# Fitting a minibinder to a cyanobacterial nucleotidyl transferase domain

The surface our binder covers is made of helices, short stretches of strand and a few loops, with hydrophobic side chains lying among charged ones. It belongs to a polymerase nucleotidyl transferase domain-containing protein from Cyanobacteriota. The binder, 88 residues long, meets it with its second and third helices.

Target sequence: MIPFSQIQAFSQQIAERFEPERIILFGSYACGEPNKNSDVDLLVILPFEELPVHKAIEIRQRVPATFPLDLIARTPEQIQQRLEMGDFFIQDILNNGQVLYEAHHSRMD

Starting binder: MKKLVSEKTLEELRKQNPEAREAAEILEVLNEAIEKGLSADVYEAIITELKETLKQIAGKKSEEYKKLKKLVRETIKKVKELLRKLKQ

Computed backbone of the complex, before any changes:
């Protein structure tokens, strides 16, 4: 199992490089039931214009993980669109995931 | 050159539900990555996106979604095999 302190340090490295709005831990590591084969599941919310898979590749290349990682990158608008469509997967991440990083003054009301 | 996912399949997906259209985008990136011989981290990102597609459509039952799930699962298996060879 990957120590939470390593996951938090990894998320801090992403935050320093990409200045996201939020990084959310989800999946088994967030619910407290990981096993030795579990990936660390992260959602990184930040603005970008390219395809989400391209942004995820960029993050992986600039902040290499030393553990099995499932990372998805989404814009705030993409998150909102999926919520409006009733996407239960996105709802679960936002409601039950663990926020590892949140920008203090990035909110635009 | 030979594509892992045919252009015909991609064109069919683009005409379907939103998740199929998004999957087509991911599969195009996969075809390009294979053509260019890109690194393990690219394939890891692609596998993650395909896994997310499966989670997004897990409760969907139409024949369109059943076929999409099958295609995505089969593709993940193939990409994992490619990834294993890169890491040897």
């Amino acid at each position: 199992m990957i120590p939470f302190s390593q996951i938090q340090a990894f998320s801090q490295q992403i935050a320093e490089r990409f200045e996201p709005e939020r990084i959310i831990l989800f999946g088994s590591y967030a619910c407290g039931e990981p096993n030795k084969n579990s990936d660390v599941d992260l959602l990184v919310i930040l603005p970008f214009e390219e395809l989400p898979v391209h942004k995820a590749i960029e993050i992986r290349q600039r902040v290499p993980a030393t553990f099995p990682l499932d990372l998805i990158a989404r814009t705030p608008e993409q998150i909102q669109q999926r919520l409006e469509m009733g996407d239960f997967f996105i709802q679960d991440i936002l409601n039950n995931g663990q926020v590892l990083y949140e920008a203090h003054h990035s909110r635009m009301d | 050159m030979k594509k892992l996912v045919s252009e015909k399949t991609l064109e069919e997906l683009r005409k379907q539900n939103p998740e199929a259209r998004e999957a087509a985008e991911i599969l195009e990136v996969l075809n390009e990555a294979i053509e260019k011989g890109l690194s393990a981290d690219v394939y890891e990102a692609i596998i993650t996106e395909l896994k997310e597609t499966l989670k997004q459509i897990a409760g969907k039952k139409s024949e369109e979604y059943k076929k999409l799930k099958k295609l995505v699962r089969e593709t993940i298996k193939k990409v994992k095999e490619l990834l294993r060879k890169l890491k040897q």

Every structure and every change in binding here is computed, not measured. All mutations are in the binder, and each mutant is compared with its parent, the best design up to that point.

## 1. Glu19 to Ile, Glu49 to Met, Glu52 to Gln

Problem: Glu19, in helix 2, forms a salt bridge with target Arg82. In helix 3, Glu49 and Glu52 pair with target Arg74, the former also resting on Val53 and the latter on Ile72 and Phe89. How would this mutant fare?

Solution: Its predicted binding is worse, so the parent stays. Ile19 touches target Met85, Met49 covers Pro52 and Val53, and Gln52 keeps its packing and hydrogen-bonds to Arg74. Binder Glu22 picks up the arginines and Gln56 bonds to target Arg82, but this apparently cannot offset removing so much negative charge.

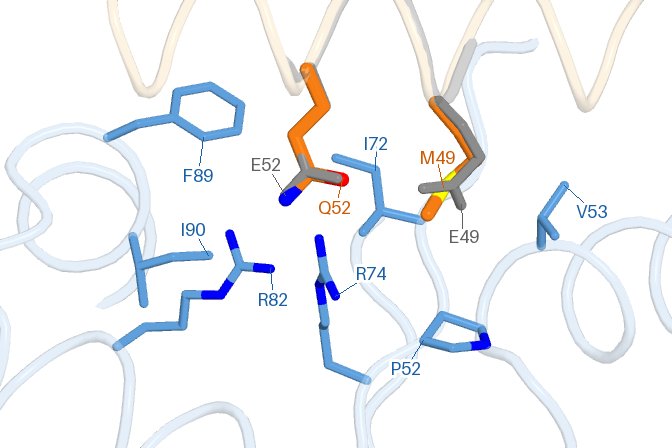
Glu52 to Gln and Glu49 to Met near target Val53, Arg74 and Phe89, with old side chains gray, new ones orange and target residues blue. Here and below, any dashes link polar atoms that lie close in one sampled model; the text follows the consensus of the predictions, so the two can differ.

## 2. Glu44 to Arg, Glu52 to Asp, Lys55 to Glu

Problem: Along helix 3, Glu44 pairs with target Arg60, Glu52 meets Ile72, Arg74 and Phe89, and Lys55 lies on Phe89. Does this mutant gain or lose affinity?

Solution: Neither; predicted affinity is about unchanged, and we keep the parent. Arg44 only grazes target Arg60, which binder Asp41 now contacts. Asp52 leaves target Phe89 but pairs with Arg74 and Arg82, while binder Glu19 loses its bridge. Glu55 still rests on target Phe89. Gains and losses may cancel.

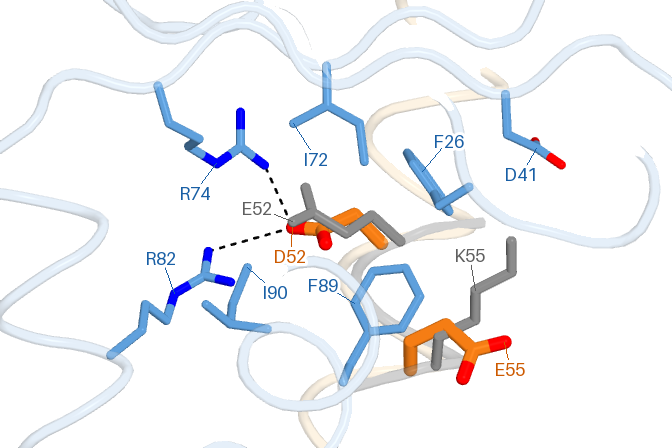
Glu52 to Asp and Lys55 to Glu near target Ile72, Arg74, Arg82 and Phe89.

## 3. Gln56 to Lys

Problem: Gln56, late in helix 3, only brushes target Arg82, Asp87 and Phe89. Does lysine tighten or loosen the modelled complex?

Solution: It loosens the modelled complex and is dropped. Lys56 sits close to target Arg82, so repulsion between positive charges is the likely cause.

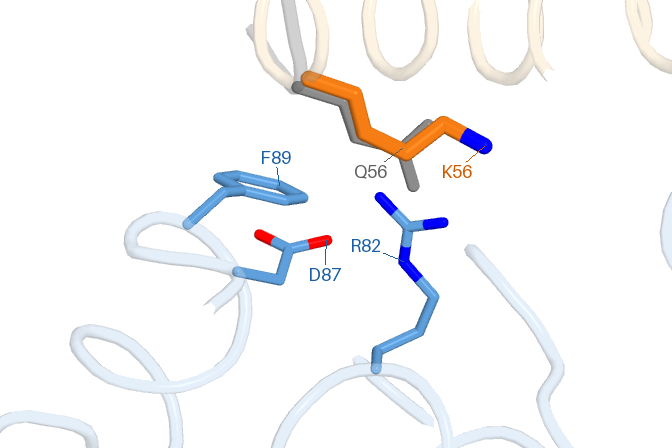
Gln56 to Lys beside target Arg82, Asp87 and Phe89.

## 4. Thr48 to Val, Glu49 to Ile, Glu52 to His

Problem: Thr48, midway along helix 3, hydrogen-bonds to target Arg60 and Asp70 and fits against Asp70 and Leu71. Glu49 and Glu52 pair with target Arg74 beside their hydrophobic contacts. How would this mutant compare with the parent?

Solution: It is predicted to bind worse and is set aside. Valine has threonine's shape without the hydroxyl, and keeps only the packing on target Asp70. Ile49 and His52 retain their hydrophobic contacts but give up target Arg74, which binder Glu22 takes over. The lost polar contacts probably matter, though we cannot say which.

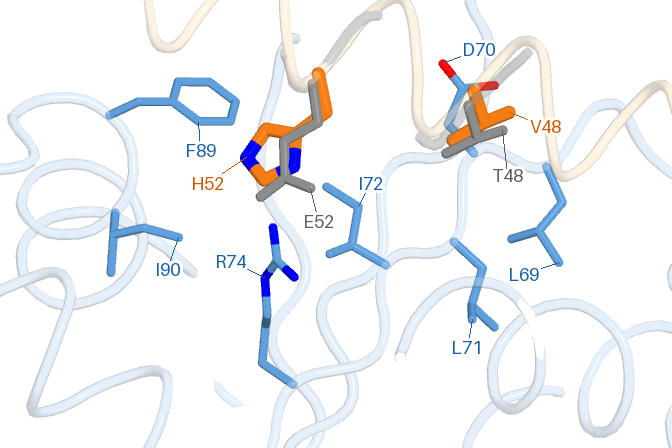
Glu52 to His and Thr48 to Val near target Asp70, Leu71, Ile72, Arg74 and Phe89.

## 5. Asp41 to Glu, Glu52 to Arg, Gln56 to Arg

Problem: Asp41, early in helix 3, grazes target Arg60 and Gln61. Glu52 pairs with target Arg74, and Gln56 lies loosely by Arg82. Is affinity gained or lost?

Solution: Predicted affinity falls sharply, and the parent stands. Glu41 reaches target Arg60 and Arg52 finds Asp87. However, Arg52 also approaches target Arg74 and Arg82, and Arg56 approaches Arg82. Binder Glu19 loses its bridge and Lys55 leaves target Phe89. Crowded positive charge is the likely trouble.

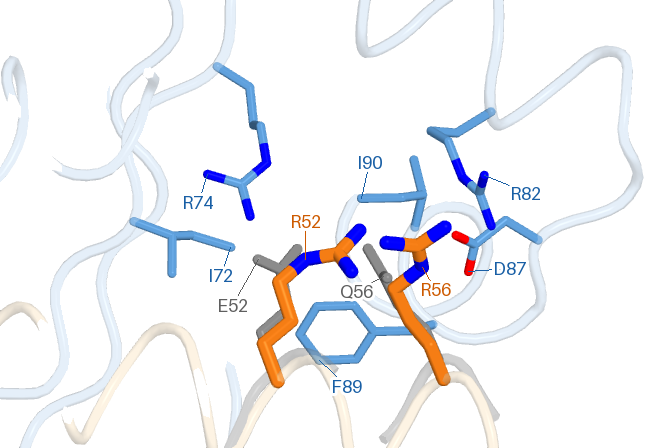
Glu52 to Arg and Gln56 to Arg near target Arg74, Arg82, Asp87 and Phe89.

## 6. Glu25 to Asp, Gln56 to Thr, Lys67 to Glu

Problem: Glu25, in helix 2, leans on target Leu51, and Gln56 skims Arg82, Asp87 and Phe89. Lys67, in helix 4, has no lasting target contact. Does the modelled complex tighten or loosen?

Solution: It tightens in the model, and this mutant becomes the parent. The contacts do not explain why, since each new residue touches what the old one did. A more negative binder might suit the target's arginines, but no single mutation can take the credit.

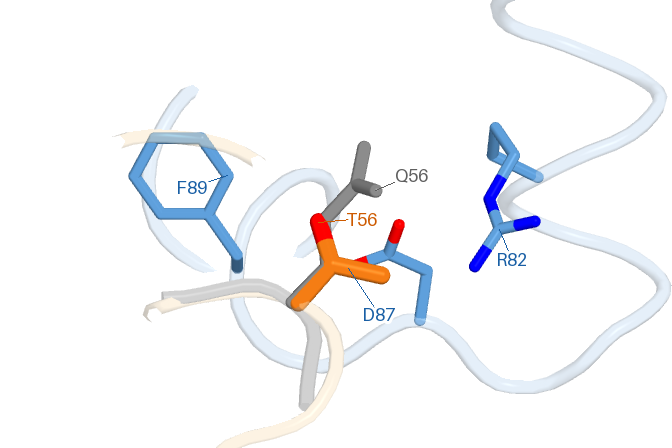
Gln56 to Thr beside target Arg82, Asp87 and Phe89.

## 7. Val29 to Gln, Ile46 to Tyr, Lys55 to Tyr

Problem: Val29, in helix 2, nestles against target Val53 and His54. In helix 3, Ile46 grazes target Val53 and Lys55 lies on Phe89. How would this mutant fare?

Solution: It is predicted to bind far worse and is discarded. Tyr46 meets target Val53 and Tyr55 keeps Phe89. Gln29 abandons target Val53 and His54 for Leu51, which binder Asp25 loses. A polar residue and added bulk may spoil a snug hydrophobic fit around target Val53.

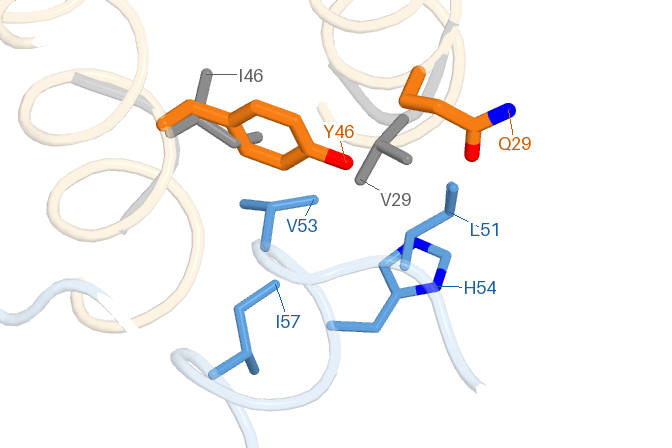
Val29 to Gln and Ile46 to Tyr near target Leu51, Val53, His54 and Ile57.

## 8. Leu27 to Phe

Problem: Leu27, in helix 2, makes no steady contact with the target. Does phenylalanine gain or lose affinity?

Solution: Neither, by prediction, so leucine stays. Phe27 is also out of contact, which probably explains the indifference.

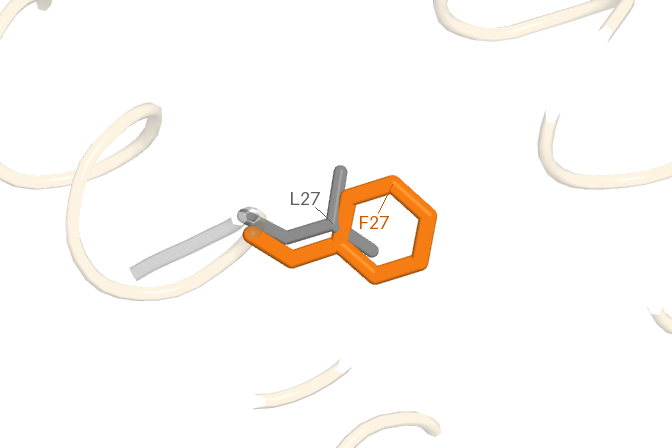
Leu27 to Phe, with no target residue near enough to draw.

## 9. Glu52 to Ala

Problem: Glu52 pairs with target Arg74 and lies against Ile72 and Phe89. Does alanine tighten or loosen the modelled complex?

Solution: It tightens the modelled complex and joins the parent. Ala52 keeps only target Phe89, but binder Thr56 now hydrogen-bonds to and rests against target Asp87. A small side chain may let this end of the helix settle closer. The lost salt bridge seems dispensable here, perhaps because binder Glu49 still serves target Arg74.

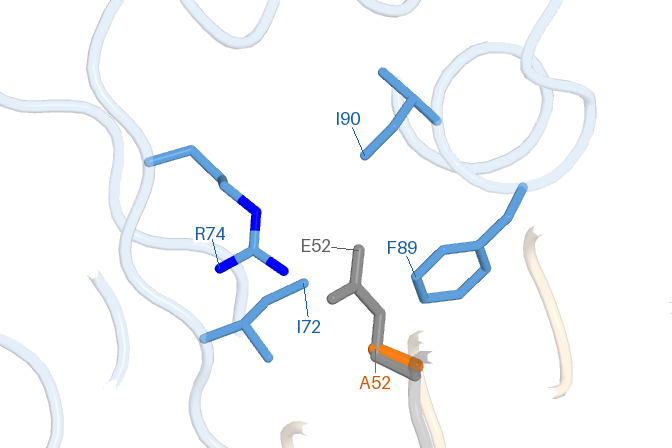
Glu52 to Ala near target Ile72, Arg74, Phe89 and Ile90.

## 10. Ser39 to Pro, Gly59 to Lys, Lys87 to Arg

Problem: Ser39, in the loop before helix 3, brushes target Gln61. Gly59, in the loop after it, and Lys87, in helix 4, have no steady partners. How would this mutant compare?

Solution: It is predicted to be on par with the parent, which stays. Lys59 reaches target Phe88 and binder Glu19 settles against target Arg82, while Pro39 and Arg87 hold no contact. These peripheral changes seem to add little.

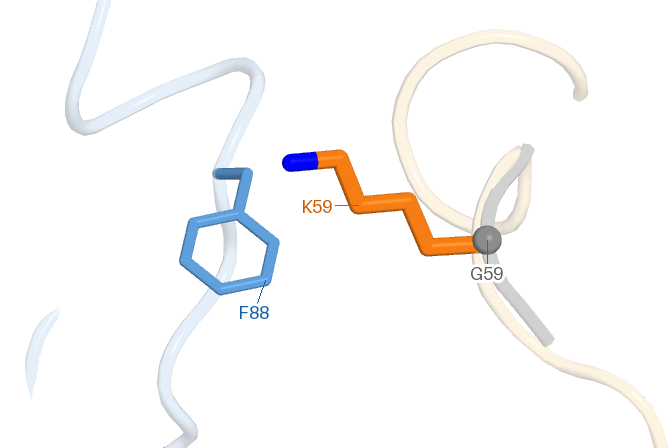
Gly59 to Lys beside target Phe88.

## 11. Ala45 to Lys

Problem: Ala45, in helix 3, sits against target Ile57. Does lysine gain or lose affinity?

Solution: It loses a great deal of predicted affinity, so alanine stays. Lys45 touches target Ile57 and Arg60, bringing like charges together. Binder Thr48 loses its bond to target Arg60 and its contact with Leu71, and binder Lys51 parts from target Asp39. Bulk and charge probably disturb the neighbouring network together.

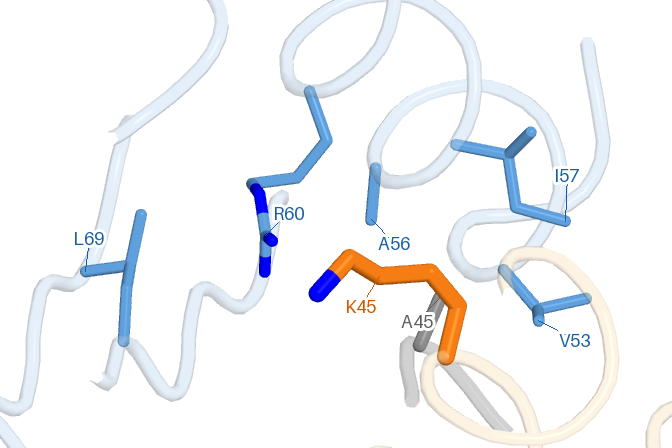
Ala45 to Lys among target Val53, Ala56, Ile57, Arg60 and Leu69.

## 12. Arg21 to Gln, Gly59 to Lys, Val79 to Ser

Problem: Arg21 in helix 2, Gly59 in its loop and Val79 in helix 4 all lack steady target contacts. Does the modelled complex tighten or loosen?

Solution: Neither; the modelled complex is about as tight, and the parent remains. Lys59 again meets target Phe88, while Gln21 and Ser79 find no partner, so the central interface is probably undisturbed.

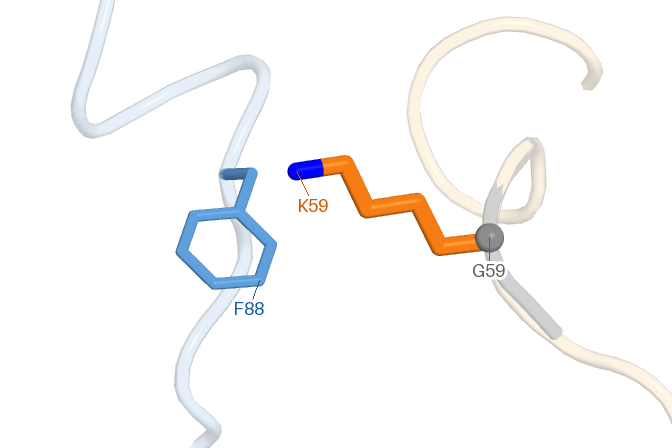
Gly59 to Lys next to target Phe88.

## 13. Gly59 to Lys

Problem: Gly59 has no side chain to offer the target. How would lysine fare on its own?

Solution: It is predicted to match the parent and is not kept. Lysine's hydrocarbon stem can lie on target Phe88, but this edge contact appears to be worth little.

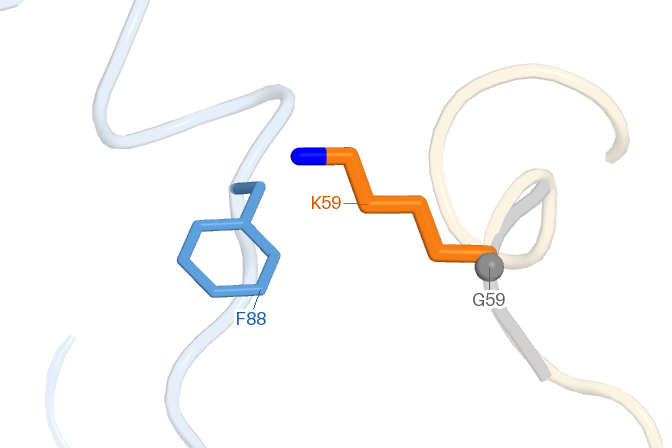
The single mutation Gly59 to Lys, with target Phe88.

## 14. Ser39 to Pro

Problem: Loop residue Ser39 just reaches target Gln61. Does proline alone gain or lose affinity?

Solution: Neither; predicted affinity holds, and serine stays. Pro39 gives up the faint contact, which presumably contributed little.

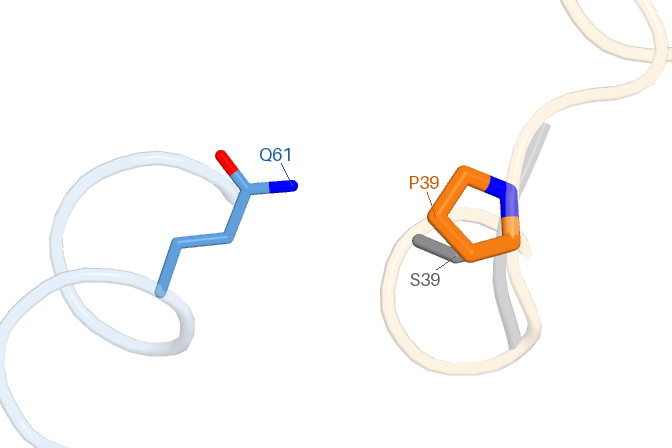
Ser39 to Pro near target Gln61.

## 15. Ile34 to Val

Problem: Ile34, in helix 2, has no lasting target contact. Does valine tighten or loosen the modelled complex?

Solution: The modelled complex is essentially unchanged, so isoleucine stays. Val34 has no target partner either, and one carbon fewer probably makes little difference there.

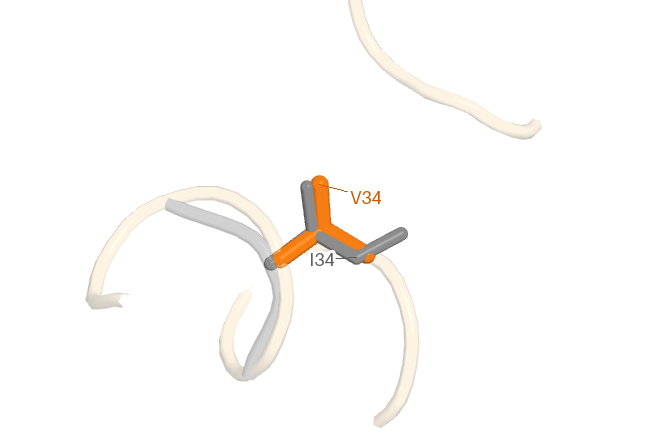
Ile34 to Val, with no target residue within drawing range.

## 16. Glu44 to Pro, Glu49 to Asp, Ala52 to Arg

Problem: Glu44 pairs with target Arg60, Glu49 meets Val53 and Arg74, and Ala52 touches Phe89. How would this mutant fare?

Solution: It is predicted to bind far worse and is dropped. Asp49 keeps its partners and adds a hydrogen bond to the backbone of target Val53, and binder Ala45 gains target Ala56. But Pro44 hardly reaches target Arg60, and Arg52, though touching Phe89, crowds Arg74 and Arg82. Binder Thr48 and Thr56 lose their bonds to target Arg60 and Asp87, respectively. Repulsion is again a suspect, and proline may also strain the helix.

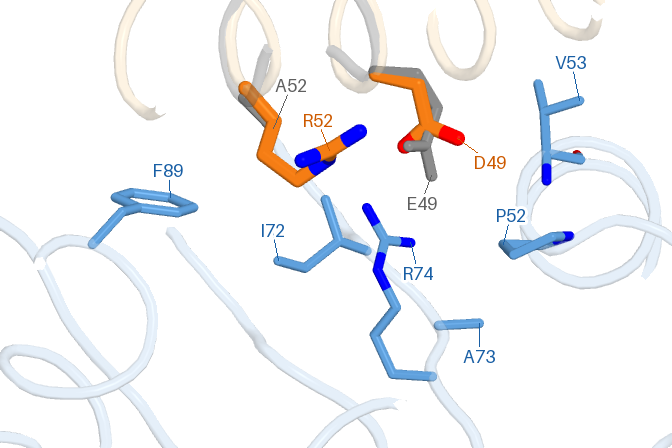
Glu49 to Asp and Ala52 to Arg near target Val53, Ile72, Arg74 and Phe89.

## 17. Glu44 to Ala, Ile46 to Phe, Lys51 to Tyr

Problem: In helix 3, Glu44 pairs with target Arg60, Ile46 grazes Val53, and Lys51 bridges Asp39 and Asp70. Is affinity gained or lost?

Solution: Predicted affinity drops, and the parent stays. Ala44 scarcely meets target Arg60, and Tyr51 has no steady partner. Phe46 reaches target Val53, which binder Val29 loses, and binder Thr48 leaves target Leu71. Lost salt bridges and an intruding ring could each contribute.

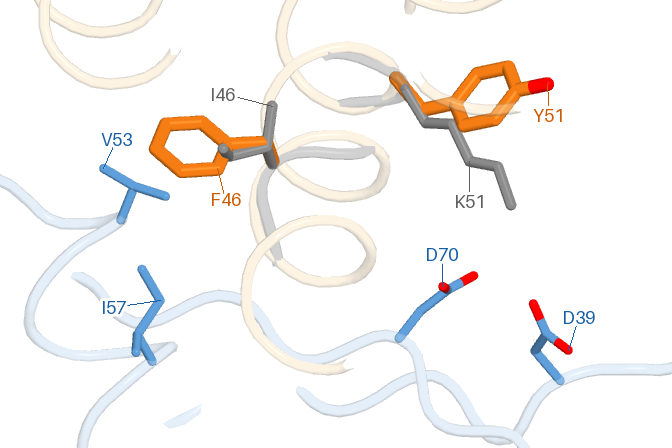
Ile46 to Phe and Lys51 to Tyr near target Asp39, Val53, Ile57 and Asp70.

## What this target wants

The best design is mutant 9, which carries Glu25 to Asp, Glu52 to Ala, Gln56 to Thr and Lys67 to Glu. It is predicted to bind far better than the start, with a confidently modelled interface.

Final binder: MKKLVSEKTLEELRKQNPEAREAADILEVLNEAIEKGLSADVYEAIITELKATLKTIAGKKSEEYKELKKLVRETIKKVKELLRKLKQ

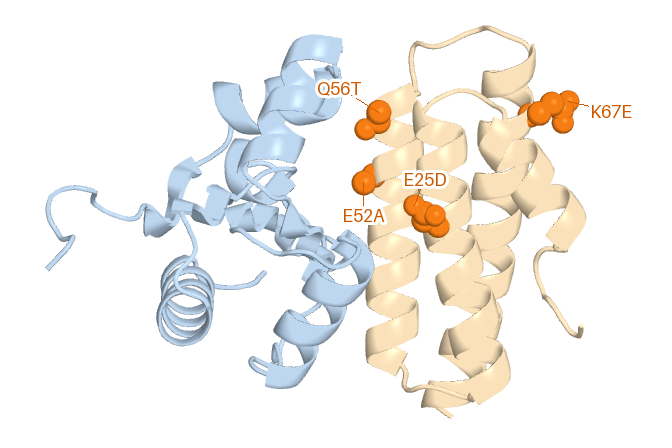
The whole final complex, with the target pale blue, the binder pale orange and the side chains that differ from the start as orange spheres.

The predictions favor compact hydrophobic contacts, with binder Val29 on target Val53 and His54, and binder Val42 and Ala45 on target Ile57. They also favor a small Ala52 against target Phe89, with binder Thr56 bonding to target Asp87.

Among polar contacts, they favor keeping binder Thr48 bonded to target Arg60 and Asp70, binder Lys51 facing target Asp39 and Asp70, and an acid at binder position 49 facing target Arg74. That evidence comes from combined mutations and is less certain. Binder Glu19 and Glu44 pair with target Arg82 and Arg60, though one mutant loses these pairings without a net predicted cost.

Above all, the predictions argue against positive side chains at binder positions 45, 52 and 56, which face the target's arginines. Aromatic rings at 46 and a polar residue at 29 are also suspect, while the changes tried at 21, 27, 34, 39, 59, 79 and 87 make little predicted difference.